Biochemist: The target is a glycosyltransferase family 4 protein from Actinomycetes, possibly just one domain of it. What is the site like?

Structural biologist: It spans helices, strands and loops, with many hydrophobic side chains among histidines and arginines.

Biochemist: The target sequence is: MADDEERHEVRVLQVLGSSAGGVARHVAQVAAGGAGRGWRVLVAGPAALADRLVPPGSGVTFAPVEITDRPGRGDVASVRRLAVLARDADVVHAHGLRAGALAVLAVRGDLRTRGRPAVVVTL

The starting design, a 91-residue minibinder, is: MKEEVKKVLEKAKKIKDLEKLNSPDKKFVIQVKGRNIEFIDLESKSSMRFSVQDFDDELEKVKSDKDKDKVINKFIKKIEKEMKKEKKKLQ

The two are predicted to dock like this:
Amino acid sequence: MADDEERHEVRVLQVLGSSAGGVARHVAQVAAGGAGRGWRVLVAGPAALADRLVPPGSGVTFAPVEITDRPGRGDVASVRRLAVLARDADVVHAHGLRAGALAVLAVRGDLRTRGRPAVVVTL
Amino acid sequence: MKEEVKKVLEKAKKIKDLEKLNSPDKKFVIQVKGRNIEFIDLESKSSMRFSVQDFDDELEKVKSDKDKDKVINKFIKKIEKEMKKEKKKLQ
């Protein structure tokens, strides 16, 4: 029986699109802070920022999801990928309007065991 | 306050405490209830909702990726508009 997985684990999905340096650093700090508290933390964001968002040894997992500053090609894939990632999250924490909107669309659907995640948006 | 809202607020407080930010940036807690979205202001307890039922229905009607992108972009803009409204109310 996996007590840690079922009883005490908080699972957080951090979501961001394109960012200037300050936002990426903030997200990295929050993600690492959650991992330091024993939470399962996954960061969904631009592949180009992976090393800044999830440094080696941070205890955080990175999942590439591209969210641009304008609606366009690939939004279907981004929403679908976020939906897969969000199924196992307790909280989806999105940074910015675009990331927030996609996160809201991604968490729609049937949640069976953990309930629907809370979506927190920082603007 | 409904029990569901209290559960969402409890989860959101864990993130707020972790951020340790006394930031002027506003944080929304968004609850998806079935096919509706509620924006919940942590301070005022006020909320608003709109339906996403049309999103699923419209998305199922189109076949090409191009047309699916149009539906997704339509609803992204709708949600962004609602978030901007809520941000202005909090200022």
């Amino acid at each position: 029986m996996a007590d840690d997985e079922e009883r005490h684990e908080v699972r957080v999905l951090q979501v961001l699109g394109s960012s200037a340096g300050g936002v990426a650093r903030h997200v990295a700090q929050v993600a690492a802070g959650g991992a330091g508290r024993g939470w399962r933390v996954l960061v969904a964001g631009p592949a180009a920022l992976a090393d800044r968002l999830v440094p080696p040894g941070s205890g955080v997992t990175f999942a590439p999801v591209e969210i641009t500053d304008r609606p366009g090609r690939g939004d279907v894939a981004s929403v679908r990928r976020l939906a897969v990632l969000a199924r196992d999250a307790d909280v989806v924490h999105a940074h910015g309007l675009r990331a927030g909107a996609l996160a809201v669309l991604a968490v729609r659907g049937d949640l069976r065991t953990r309930g629907r995640p809370a979506v927190v948006v920082t603007l | 306050m409904k029990e569901e809202v209290k559960k969402v607020l409890e989860k959101a407080k864990k993130i707020k405490d972790l951020e340790k930010l006394n930031s002027p940036d506003k944080k929304f807690v968004i609850q998806v209830k079935g096919r509706n979205i509620e924006f919940i202001d942590l301070e005022s307890k006020s909320s608003m909702r709109f339906s996403v039922q049309d999103f699923d229905d419209e998305l199922e009607k189109v076949k090409s990726d191009k047309d699916k992108d149009k539906v997704i972009n339509k609803f992204i803009k709708k949600i962004e508009k609602e978030m901007k409204k809520e941000k202005k109310k909090l200022q």

Structural biologist: Every structure here is computed, and every gain, loss or tie is an estimate, not a measurement.

Biochemist: The first trial combines L18V and D65T. The binder's Leu18, in helix 1, rests against target Val30, Gly33, Arg37 and Trp39, while its Asp65, in helix 3, grazes target Val76. What happens?

Structural biologist: The pair comes out far behind in the prediction, with no reliable placement on the target. Valine may be too short for that patch, though either replacement could be responsible. The start remains the baseline.

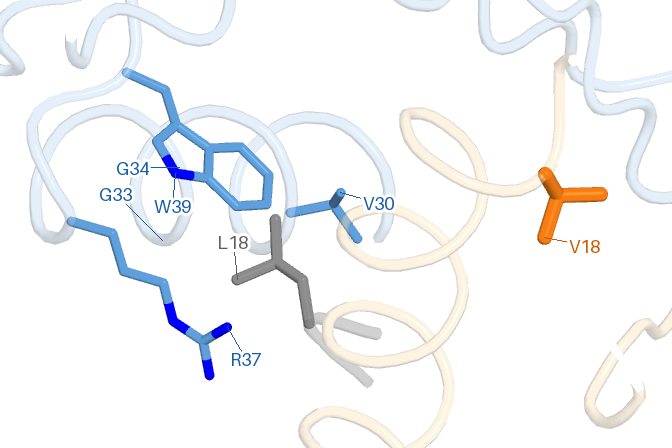
L18V overlaid on the earlier pose near target Val30, Gly33, Arg37 and Trp39, with the old side chain gray, the new one orange and target residues blue. Throughout, dashed lines are the polar contacts of just the one model drawn; some don't hold up in repeat predictions, and the text doesn't count them.

Biochemist: What about I79A? Ile79, in binder helix 3, contacts target Ala101, Val104 and Leu105.

Structural biologist: It is a poorer predicted binder, and its position is uncertain. Alanine probably leaves that hydrophobic surface underfilled.

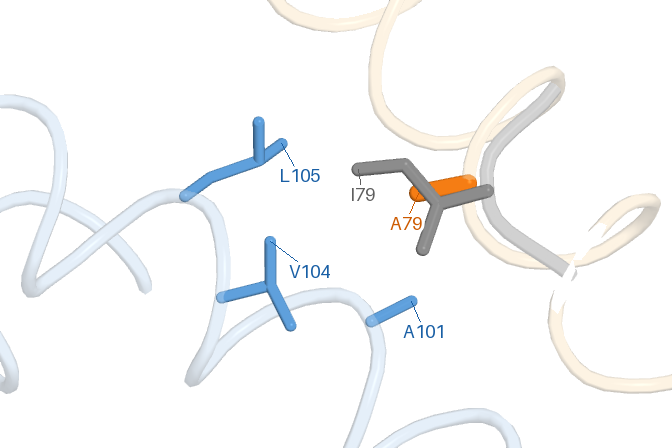
I79A beside target Ala101, Val104 and Leu105.

Biochemist: And E19R with D69F? Binder Glu19, in helix 1, hydrogen-bonds to target His26 and His93 and touches Val30. Binder Asp69, in helix 3, skims target Gly72 through Val76.

Structural biologist: Together they are predicted to weaken binding, and no dependable complex emerges. Arginine may suit the histidines less than an acid does, but the phenylalanine could also contribute.

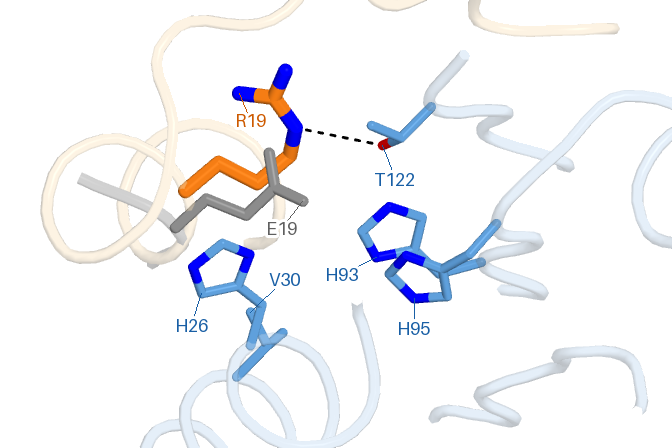
E19R near target His26, His93 and Thr122.

Biochemist: Next come K27L and I37L. The binder's loop residue Lys27 touches target Thr122, and its Ile37, in strand 2, touches target Val104.

Structural biologist: The prediction is about level, so neither is kept. Both contacts persist, and Leu27 also reaches target Val120, without evident benefit.

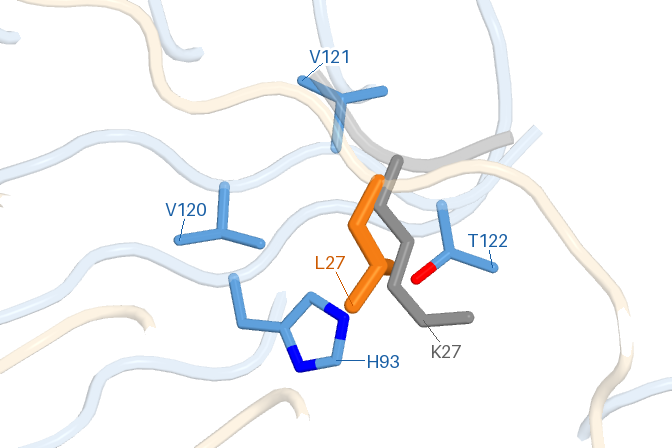
K27L near target Val120 and Thr122.

Biochemist: How does Q31A fare? Gln31, in binder strand 1, has no consistent contact with the target.

Structural biologist: It comes out ahead in the prediction and becomes the baseline. Ala31 forms a backbone hydrogen bond with target Val119, and binder Glu19 now lies against target Thr122. A small side chain may let the strands pair more comfortably.

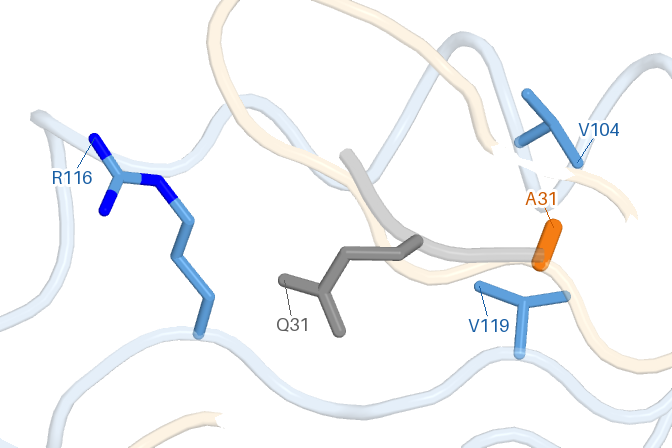
Q31A near target Val104, Arg116 and Val119.

Biochemist: Then there is I15N. Ile15, in binder helix 1, nestles among target Val12, Trp39, Val91 and His93.

Structural biologist: That is predicted to weaken binding greatly, leaving no trustworthy pose. Burying a polar amide in this largely hydrophobic pocket is probably costly.

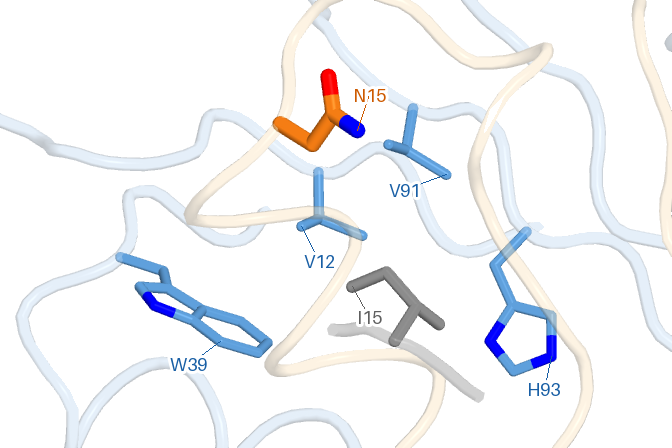
I15N overlaid on the earlier pose, with target Val12, Trp39, Val91 and His93.

Biochemist: Suppose I15K goes into that pocket, together with K14R? Binder Lys14 forms a salt bridge with target Glu9 and leans on Trp39.

Structural biologist: This is a much poorer predicted binder, again without a convincing placement. K14R keeps the charge, so I suspect Lys15, which would fit the asparagine result, but the two aren't separated.

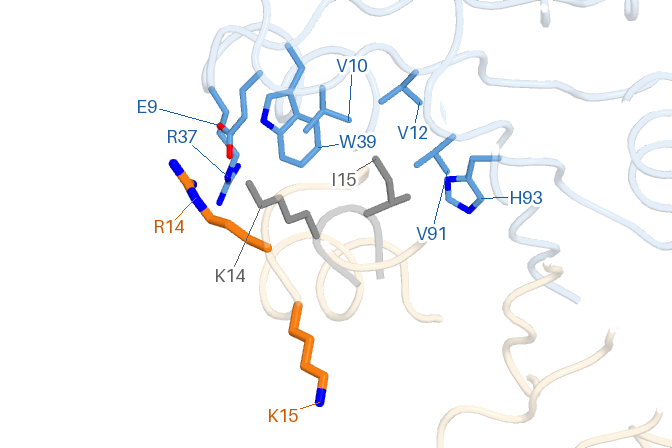
I15K and K14R overlaid on the earlier pose near target Glu9, Val12, Trp39 and His93.

Biochemist: What of F55Y with N73S? Phe55, in binder helix 2, meets target Leu105, and Asn73, in binder helix 3, meets target Pro71.

Structural biologist: Predicted binding hardly moves, and the baseline stands. Both contacts survive, and Ser73 adds hydrogen bonds to target Asp75 and the Gly72 backbone. These may merely replace bonds to water.

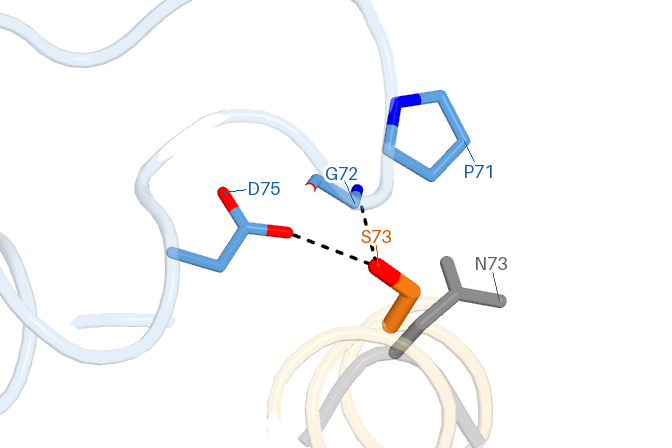
N73S beside target Pro71, Gly72 and Asp75.

Biochemist: E19D shortens the binder's Glu19, which now hydrogen-bonds to target His26, His93 and Thr122 and touches Val30. Does length matter?

Structural biologist: It ties in the prediction and isn't adopted. Asp19 still bonds to His26 and Thr122 and touches His93, but loses Val30. The acidic group may matter more than its reach.

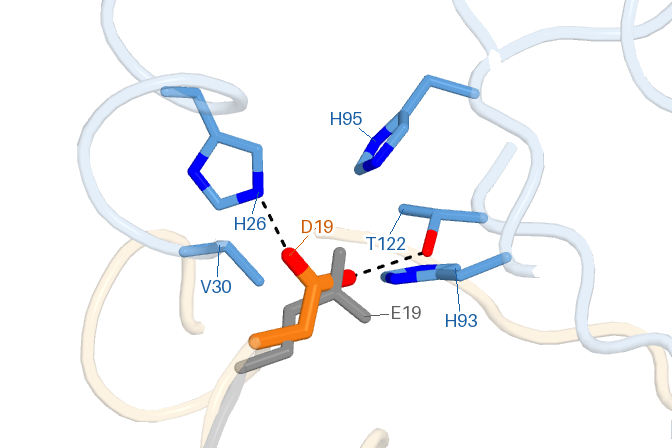
E19D among target His26, Val30, His93 and Thr122.

Biochemist: And I76A, where Ile76 in binder helix 3 lies against target Leu102?

Structural biologist: It is a better predicted binder and the new baseline. Ala76 only brushes target Arg98, Ala101, Leu102 and Leu105. However, binder Lys68 gains target Val76, while binder Asp69 trades its packing there for Asp75 and a hydrogen bond to the Gly74 backbone. Less bulk may let the helix settle differently.

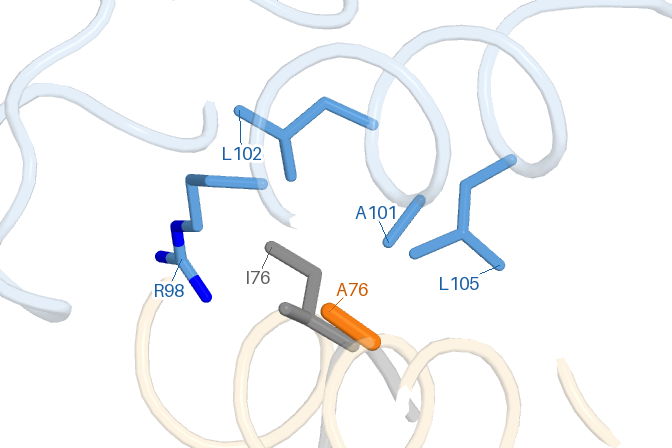
I76A near target Arg98, Ala101, Leu102 and Leu105.

Biochemist: How about K33R? Lys33, in binder strand 1, has just a glancing contact with target Arg116.

Structural biologist: Predicted binding is much the same, so lysine stays. Arg33 lies against target Arg108 and Arg116, where repulsion between like charges may cancel the added contact.

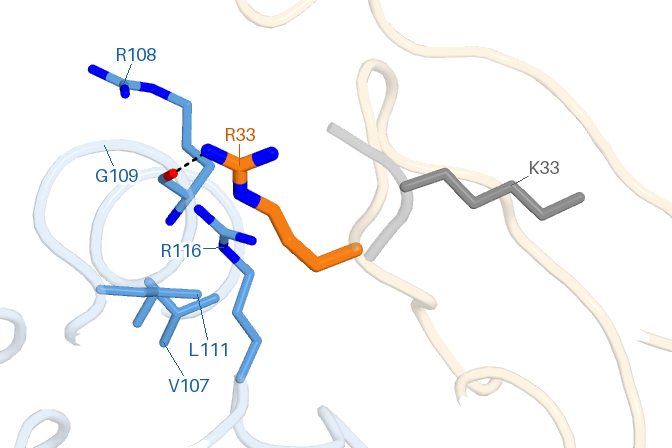
K33R near target Arg108 and Arg116, with the old binder overlaid on the new pose.

Biochemist: I37A trims the binder side chain that touches target Val104. What follows?

Structural biologist: The prediction shows no real change, and it is set aside. Ala37 scarcely reaches Val104, while binder Ile30 gains target Val120 and binder Asp69 regains target Val76. With leucine also tolerated, position 37 looks permissive.

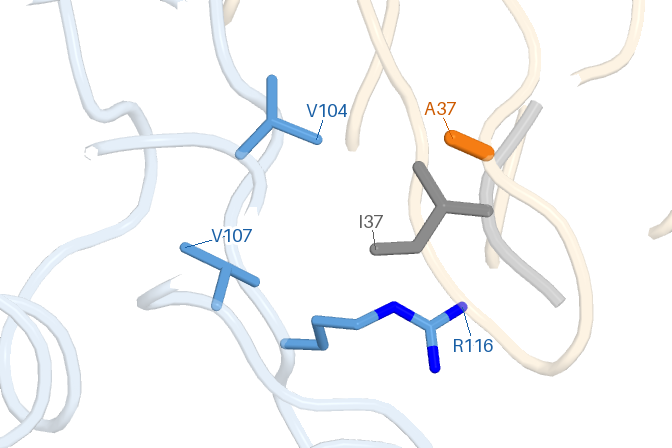
I37A near target Val104, Val107 and Arg116.

Biochemist: And K84I? Lys84, in binder helix 3, rests on target Leu97.

Structural biologist: It comes out even in the prediction and isn't retained. Isoleucine touches the same leucine, so lysine's hydrocarbon stretch probably suffices.

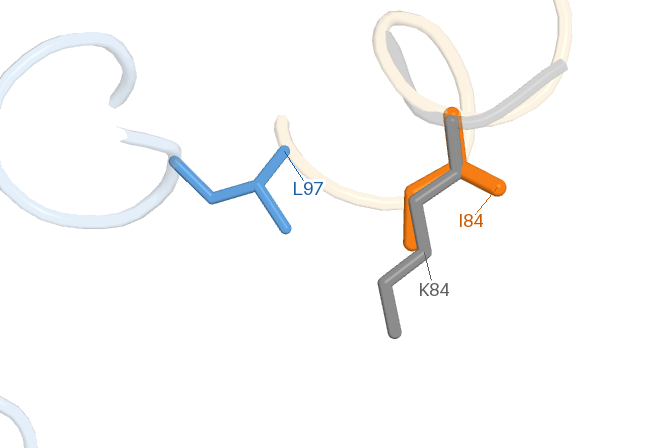
K84I beside target Leu97.

Biochemist: In that same helix, take E80I with K87L. Binder Glu80 contacts target Leu97 and Ala101 and forms a salt bridge with Arg98. Binder Lys87 touches target Leu123.

Structural biologist: The pair is predicted to strengthen binding and joins the baseline. Ile80 keeps Leu97 and Ala101, and Leu87 keeps Leu123. The salt bridge disappears, as does binder Asn73's hydrogen bond to target Arg98. Hydrophobic side chains plausibly suit those leucines well enough to compensate, though neither replacement can be credited alone.

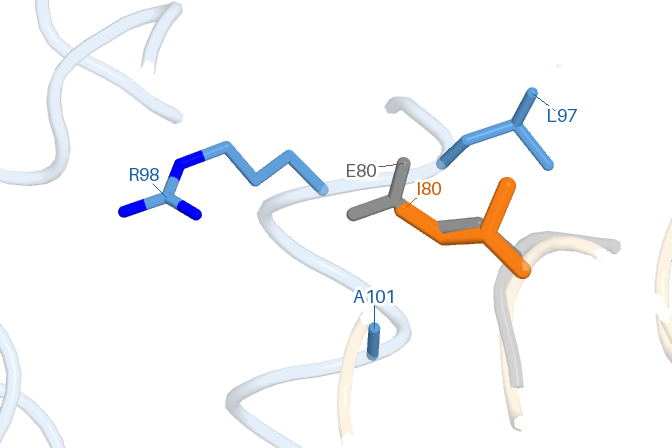
E80I near target Leu97, Arg98 and Ala101.

Biochemist: What does K11Y do? Lys11, in binder helix 1, forms a salt bridge with target Asp90.

Structural biologist: It falls far behind in the prediction. Tyr11 reaches target Val12, Trp39, Val91, His93 and Val120, hydrogen-bonding to Gln14 and His93. But the salt bridge is gone, and binder Ile15 loses target Val12 and Val91. The ring seems to displace isoleucine from its pocket.

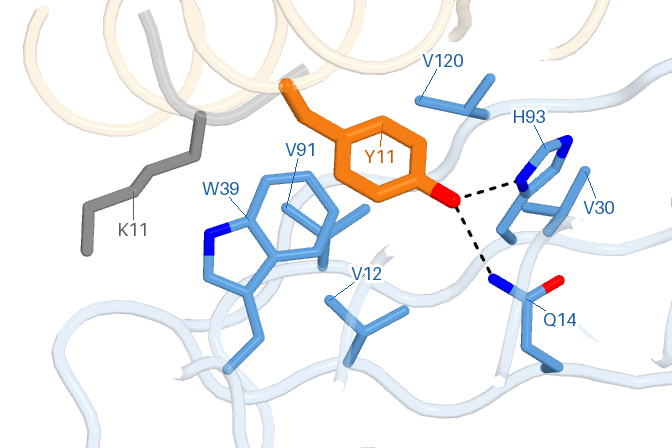
K11Y among target Val12, Gln14, Trp39, Val91 and His93.

Biochemist: Now V52M with D69L. Val52, in binder helix 2, grazes target Arg108. Binder Asp69 lies against target Asp75 and hydrogen-bonds to the backbone from Gly74 to Val76.

Structural biologist: This is a better predicted binder, and both are kept. Met52 only skims target Leu105, Leu69 rests against target Gly72 and Asp75, and binder Ile80 gains target Arg98. Removing an acid beside Asp75 may outweigh the lost hydrogen bonds, but the methionine's share is unknown.

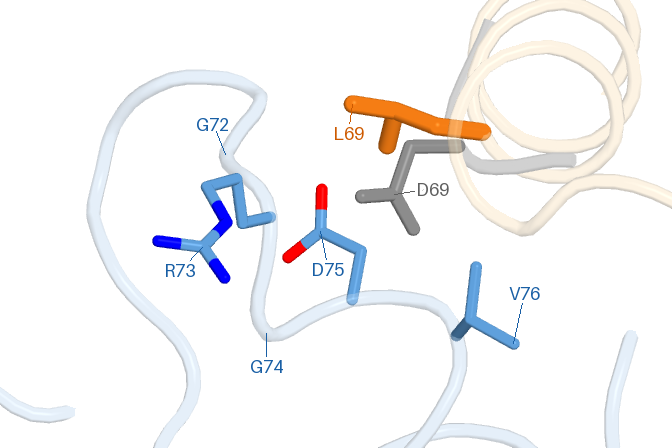
D69L alongside target Gly72 through Val76.

Biochemist: Which design is best overall?

Structural biologist: That one, carrying Q31A, V52M, D69L, I76A, E80I and K87L. It comes out far ahead of the start in the prediction, with a confidently modelled interface.

Its sequence is: MKEEVKKVLEKAKKIKDLEKLNSPDKKFVIAVKGRNIEFIDLESKSSMRFSMQDFDDELEKVKSDKDKLKVINKFAKKIIKEMKKELKKLQ

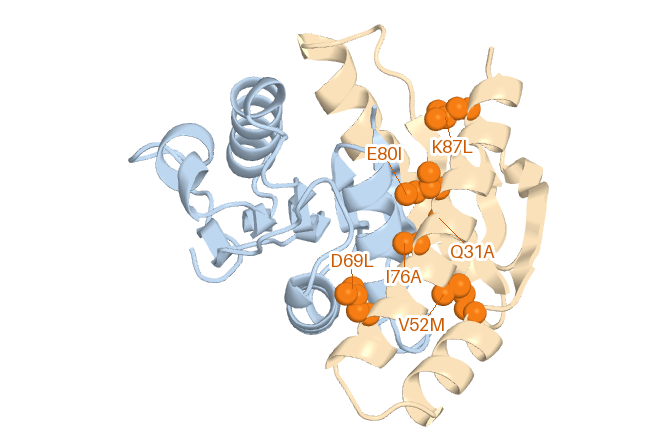
The final complex, with the target pale blue, the binder pale orange and side chains that differ from the start as orange spheres.

Biochemist: So what does this target want from a binder?

Structural biologist: The predictions favor hydrophobic anchors: binder Ile15 in the pocket by target Val12 and Trp39, binder Ile79 against target Ala101, Val104 and Leu105, and probably binder Leu18 by target Val30. They favor lysine at binder position 11, facing target Asp90, and either acid at 19, facing the histidines. Alanine suits binder position 31, where the strands pair, and 76, near target Leu102. Hydrophobic residues at binder positions 80 and 87, and at 52 and 69, are favored as pairs.

They argue against polar or charged residues at binder position 15, shrinking 79, and a ring at 11 that crowds the pocket. Extra contacts alone don't ensure stronger predicted binding.